# Side-chain changes in a nanobody against a phage tail protein

A phenylalanine, the only aromatic residue of the site, stood out among the aliphatic and polar side chains on a largely helical face of the target, a phage tail protein from Staphylococcaceae. The binder was a 126-residue nanobody.

Target sequence: MAKQTRKITLLINDKEETFFSNFSPAKNIFKAQKLFSRLEAEPEKEMEVIEEILDFIAKDVYNAEFTKDDILEGIDSADFMEELQIQLMLVMTRDVEGLKKQALQAQQ

Starting binder: DVQLVESGGGLVQAGGSLRVSCAASGRTFGIFGMGWFRQAPGKEREFVAAIIWFDRSTYYADSVKGRFTISRDSAKNTVYLQMNSLKPEDTAVYYCAAPSLFFGASGGGLGFDEYWGQGTQVTVSS

Residues were numbered sequentially along each chain, without an antibody numbering scheme. At each step a script changed the template, meaning the best design so far. All structures and binding outcomes were computational estimates, and none was measured.

## 1. A50W and S57I

The binder carrying A50W and S57I was predicted to bind far less well than the template. In CDR2, A50 had grazed target L104 and S57 had hydrogen-bonded to target K100. The variant could not be placed reliably, so crowding by tryptophan and loss of the hydroxyl remained only possible causes.

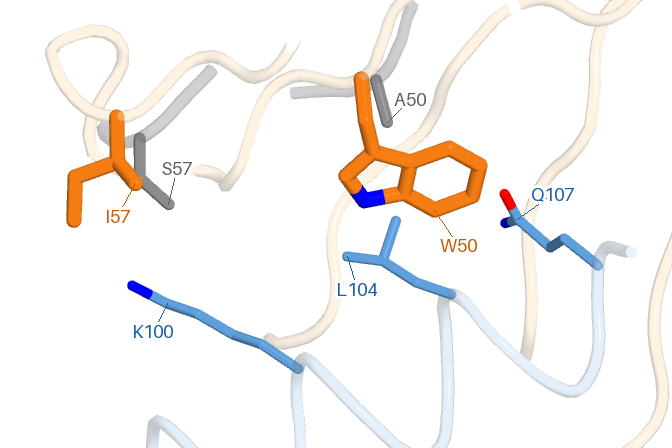
A50W and S57I, laid onto the template pose near target K100, L104 and Q107, with old side chains gray, new ones orange and target residues blue. Here and below, any dashes link polar atoms that lie close in one sampled model; the text goes by what most predictions agree on, which may be fewer bonds.

## 2. F29W and L101W

The complex with the F29W and L101W variant was modelled as less tight than the template's. In CDR1, W29 kept the phenylalanine's contacts with target F36, L39, M81, L84 and Q85 but lost its backbone hydrogen bond to Q85. In CDR3, W101 retained target F36 and exchanged L99 for Q85 and M89. The larger rings may have fitted less comfortably.

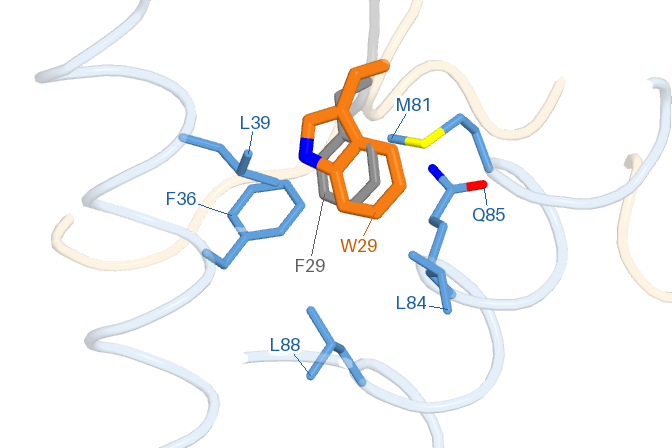
F29W beside target F36, L39, M81 and Q85.

## 3. F54G and E114K

F54G and E114K were expected to lower affinity. F54 in CDR2 had covered target Q4, I86, M89 and V96, while E114 in CDR3 had hydrogen-bonded to the backbone of target Q107. No dependable complex emerged, although glycine would presumably have left that mostly hydrophobic patch uncovered.

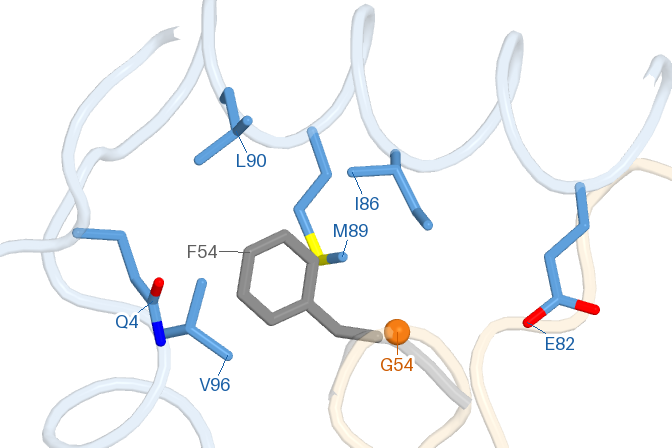
F54G beside target Q4, I86, M89 and V96.

## 4. R56D and F103R

With R56D and F103R, the binder fell far below the template in predicted binding. R56 in CDR2 had made no consistent contact, whereas F103 in CDR3 had rested against target Q33, F36 and M92. The variant's placement was uncertain, but a charge plausibly suited this largely nonpolar surface poorly.

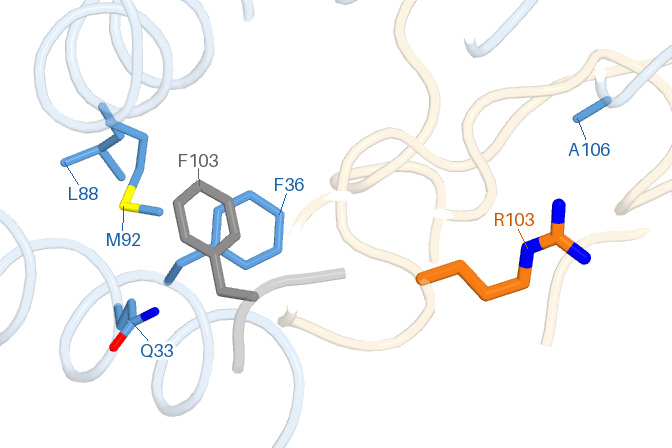
F103R, laid onto the template pose near target Q33, F36 and M92.

## 5. P99L and L101M

The P99L and L101M variant formed a tighter predicted complex and became the template. In CDR3, the new leucine only brushed target A103, against which proline had rested. M101 kept target F36 and traded L99 for M89 and M92, a hydrophobic surface to which flexible methionine may have adapted well.

In CDR1, binder R27 gained target P43 and a hydrogen bond to the L39 backbone, while binder F32 moved from target L99 and A103 to F36. Neither change could be credited alone.

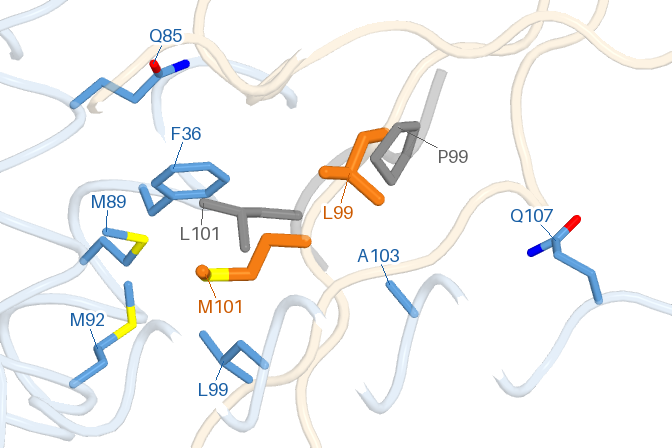
P99L and L101M beside target F36, M89, M92 and A103.

## 6. M101I and F103R

M101I and F103R were expected to reduce affinity. I101 lost target M92 and only skimmed F36 and M89, while R103 held none of the phenylalanine's contacts with target Q33, F36 and M92. Both changes thus loosened CDR3's cover of the same patch, a likely reason for the decline.

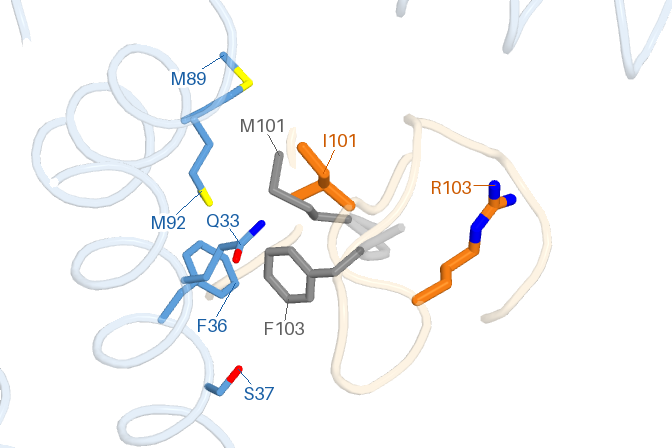
M101I and F103R beside target Q33, F36, M89 and M92.

## 7. F54M and L110W

The binder bearing F54M and L110W far outperformed the template in predicted binding and replaced it. M54 preserved the contacts with target I86, M89 and V96 and added Q4. In CDR3, L110 had reached only target L99, whereas W110 spread across M89, V96, L99 and K100. The broad indole offered a plausible explanation, though its effect was not isolated.

Meanwhile, binder F29 exchanged target L84 and L88 for E40, and the backbone hydrogen bond to target Q85 passed from F29 to G30.

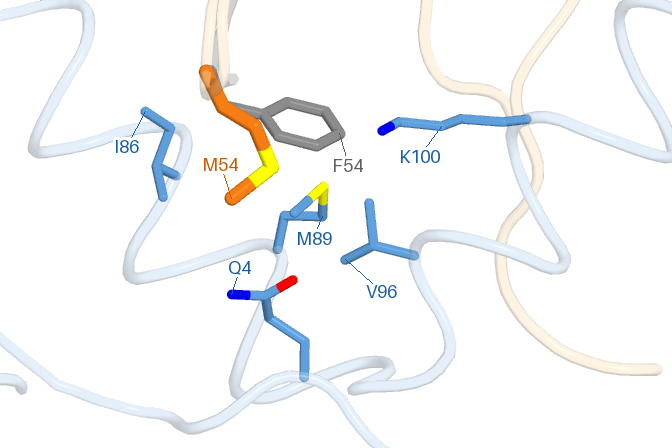
F54M beside target Q4, I86, M89 and V96.

## 8. W53S and W110L

The complex with the W53S and W110L variant was computed to be much weaker. W53 in CDR2 had lain only lightly against target E82 and Q85, and serine kept a faint contact with E82. L110 retained target L99 but gave up M89, V96 and K100. This pointed to the importance of W110, although W53 might also have supported its own loop.

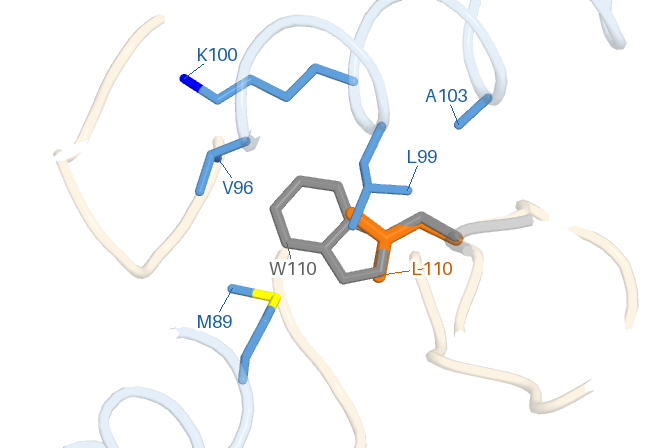
W110L beside target M89, V96, L99 and K100.

## 9. A50D and Y59N

A50D and Y59N were expected to lower affinity sharply. In the template's CDR2, Y59 hydrogen-bonded to target K100 and leaned on L104, which A50 also grazed. Neither replacement kept a stable contact, perhaps because short polar side chains could not cover the leucine. The binder also settled differently, and its R27 lost target P43 and a salt bridge to E46.

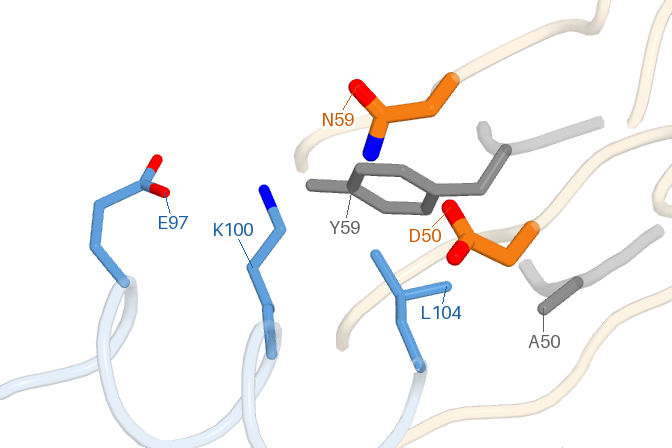
A50D and Y59N beside target E97, K100 and L104.

## 10. S57D and W110Y

Carrying S57D and W110Y, the binder was predicted to fall well short of the template. D57 turned serine's hydrogen bond to target K100 into a salt bridge, but lay close to the like charge of target E97. Y110, like leucine before it, held only target L99, suggesting that a single aromatic ring could not stand in for the indole.

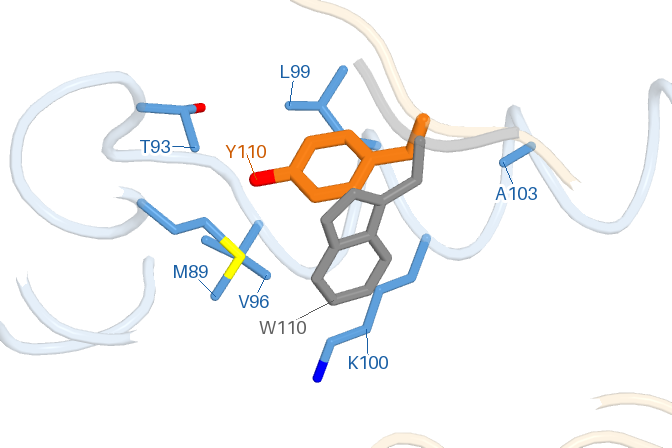
W110Y beside target M89, V96, L99 and K100.

## 11. R27K and Y59Q

The R27K and Y59Q variant gave a much looser modelled complex. R27 had engaged target P43, E46 and the L39 backbone, whereas lysine merely approached P43 and E46. Positive charge alone apparently did not replace arginine's reach and hydrogen bonding. Q59 lost target L104 and the hydrogen bond to K100, keeping only glancing contact with E97 and K100.

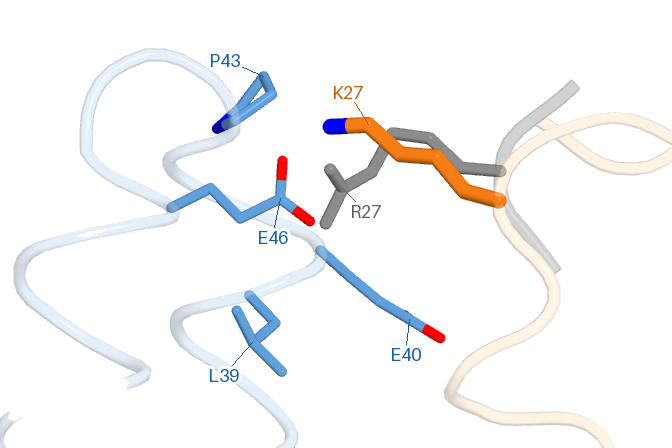
R27K beside target L39, P43 and E46.

## 12. R27E and F29R

R27E and F29R were expected to cause a large loss of affinity. The first put an acid where arginine had paired with target E46, and the second put a charge where phenylalanine had nestled among target F36, L39, E40, M81 and Q85. Either mismatch was plausible, but the model found no trustworthy arrangement in which to examine them.

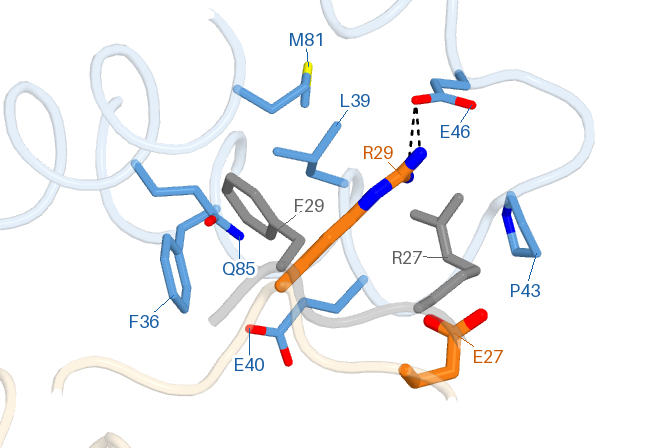
R27E and F29R beside target F36, L39, E46 and M81.

## 13. G30L and G108W

The binder with G30L and G108W underperformed the template in predicted binding. L30 in CDR1 met target F36 and E40 but lost glycine's backbone hydrogen bond to Q85, which binder F29 took over. In CDR3, G108 had scarcely reached target L99, whereas W108 covered Q33, M89, M92, T93 and L99. Binder F103 lost target M92, so the added bulk may have displaced existing packing, but the contacts did not fully explain the result.

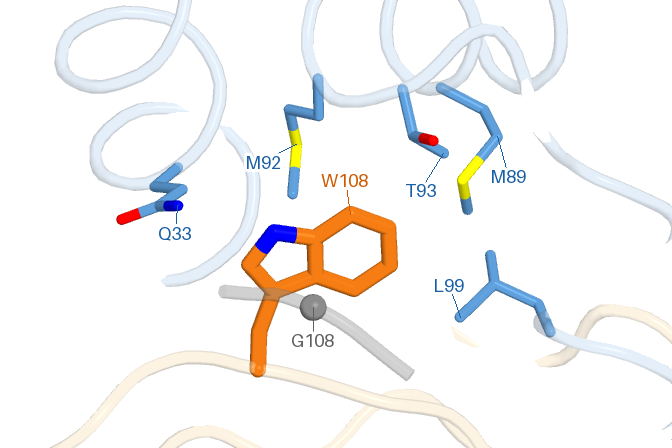
G108W beside target Q33, M89, M92, T93 and L99.

## 14. F32W and I52F

The complex with the F32W and I52F variant was predicted to be less tight. W32 in CDR1 added target I86 to the existing F36, Q85 and M89, and F52 in CDR2 added target L104 to K100. Since both kept their old partners, the contacts left the decline unexplained.

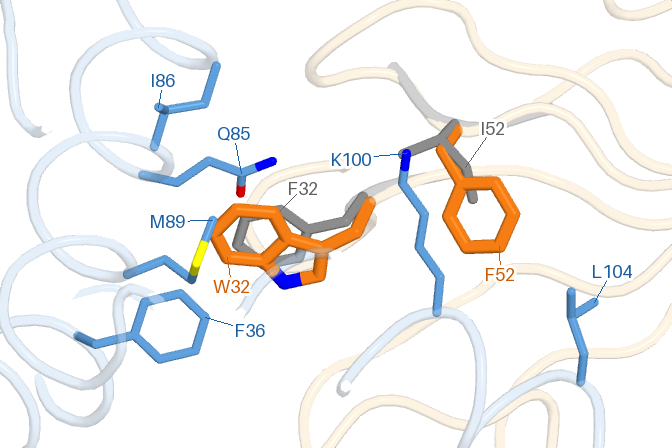
F32W and I52F beside target F36, Q85, I86, M89, K100 and L104.

## 15. R27Y and Y59W

R27Y and Y59W were expected to weaken affinity. Y27 lay against target L39 and E40 without arginine's hydrogen bond, salt bridge or P43 contact. W59 rested on target K100 but lost the hydrogen bond to it and the contact with L104. The binder changed position as well, and aromatic packing seemed not to compensate for the lost polar bonds.

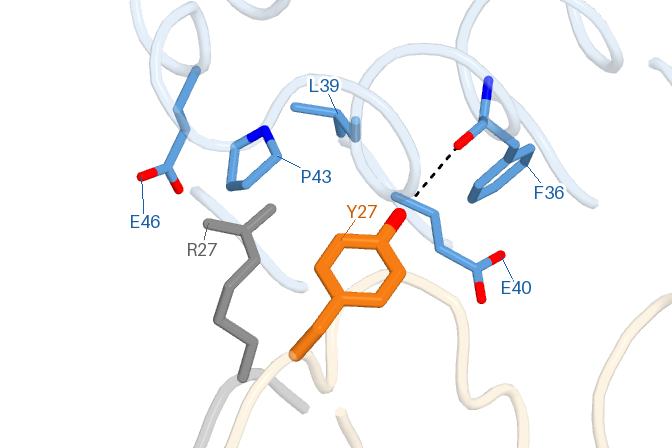
R27Y beside target L39, E40, P43 and E46.

## 16. F103D and F112T

With F103D and F112T, predicted binding was far poorer than the template's. These CDR3 changes removed the rings that had met target Q33, F36 and M92 and target Q107, respectively. The complex was too uncertain to interpret, although the result agreed with the earlier variants charged at binder position 103.

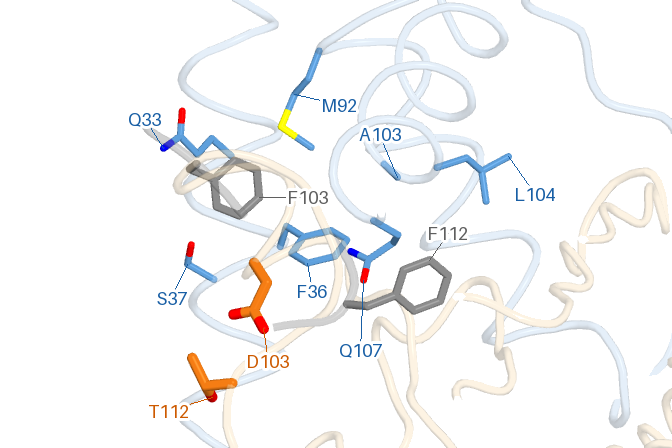
F103D and F112T, laid onto the template pose near target Q33, F36, M92 and Q107.

## What the predictions favored

The best design came from step 7 and carried F54M, P99L, L101M and L110W. Its interface was modelled with confidence, and its predicted binding far exceeded that of the starting binder.

Final binder: DVQLVESGGGLVQAGGSLRVSCAASGRTFGIFGMGWFRQAPGKEREFVAAIIWMDRSTYYADSVKGRFTISRDSAKNTVYLQMNSLKPEDTAVYYCAALSMFFGASGGGWGFDEYWGQGTQVTVSS

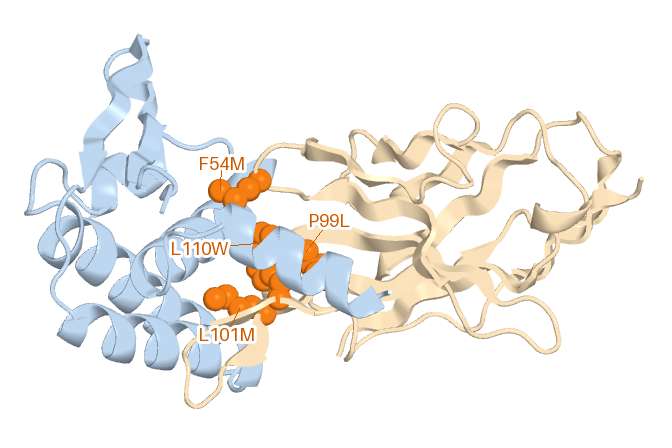
The final complex, with the target pale blue, the binder pale orange and side chains differing from the start as orange spheres.

Because all changes came in pairs, preferences at single positions remained inferences. The predictions favored hydrophobic cover of the target's helices: binder F29, F32 and F103 around target F36, M54 and M101 against target M89, and above all tryptophan at binder position 110, spanning target M89, V96, L99 and K100.

At the margins, they favored binder R27 facing target E46, and binder S57 and Y59 hydrogen-bonding to target K100. Salt bridges from binder D55 to target K100, and from framework R72 and K76 to target E82 and D79, were present in both the starting and final models but went untested.

The changes to avoid, on these predictions, were charges at binder positions 29 and 103, glycine at 54, smaller residues at 110, and replacement of R27 or Y59. Added bulk accompanied a large predicted gain only in the variant with W110, and variants with tryptophan at 29, 32, 50, 59, 101 or 108 were all predicted to bind less well.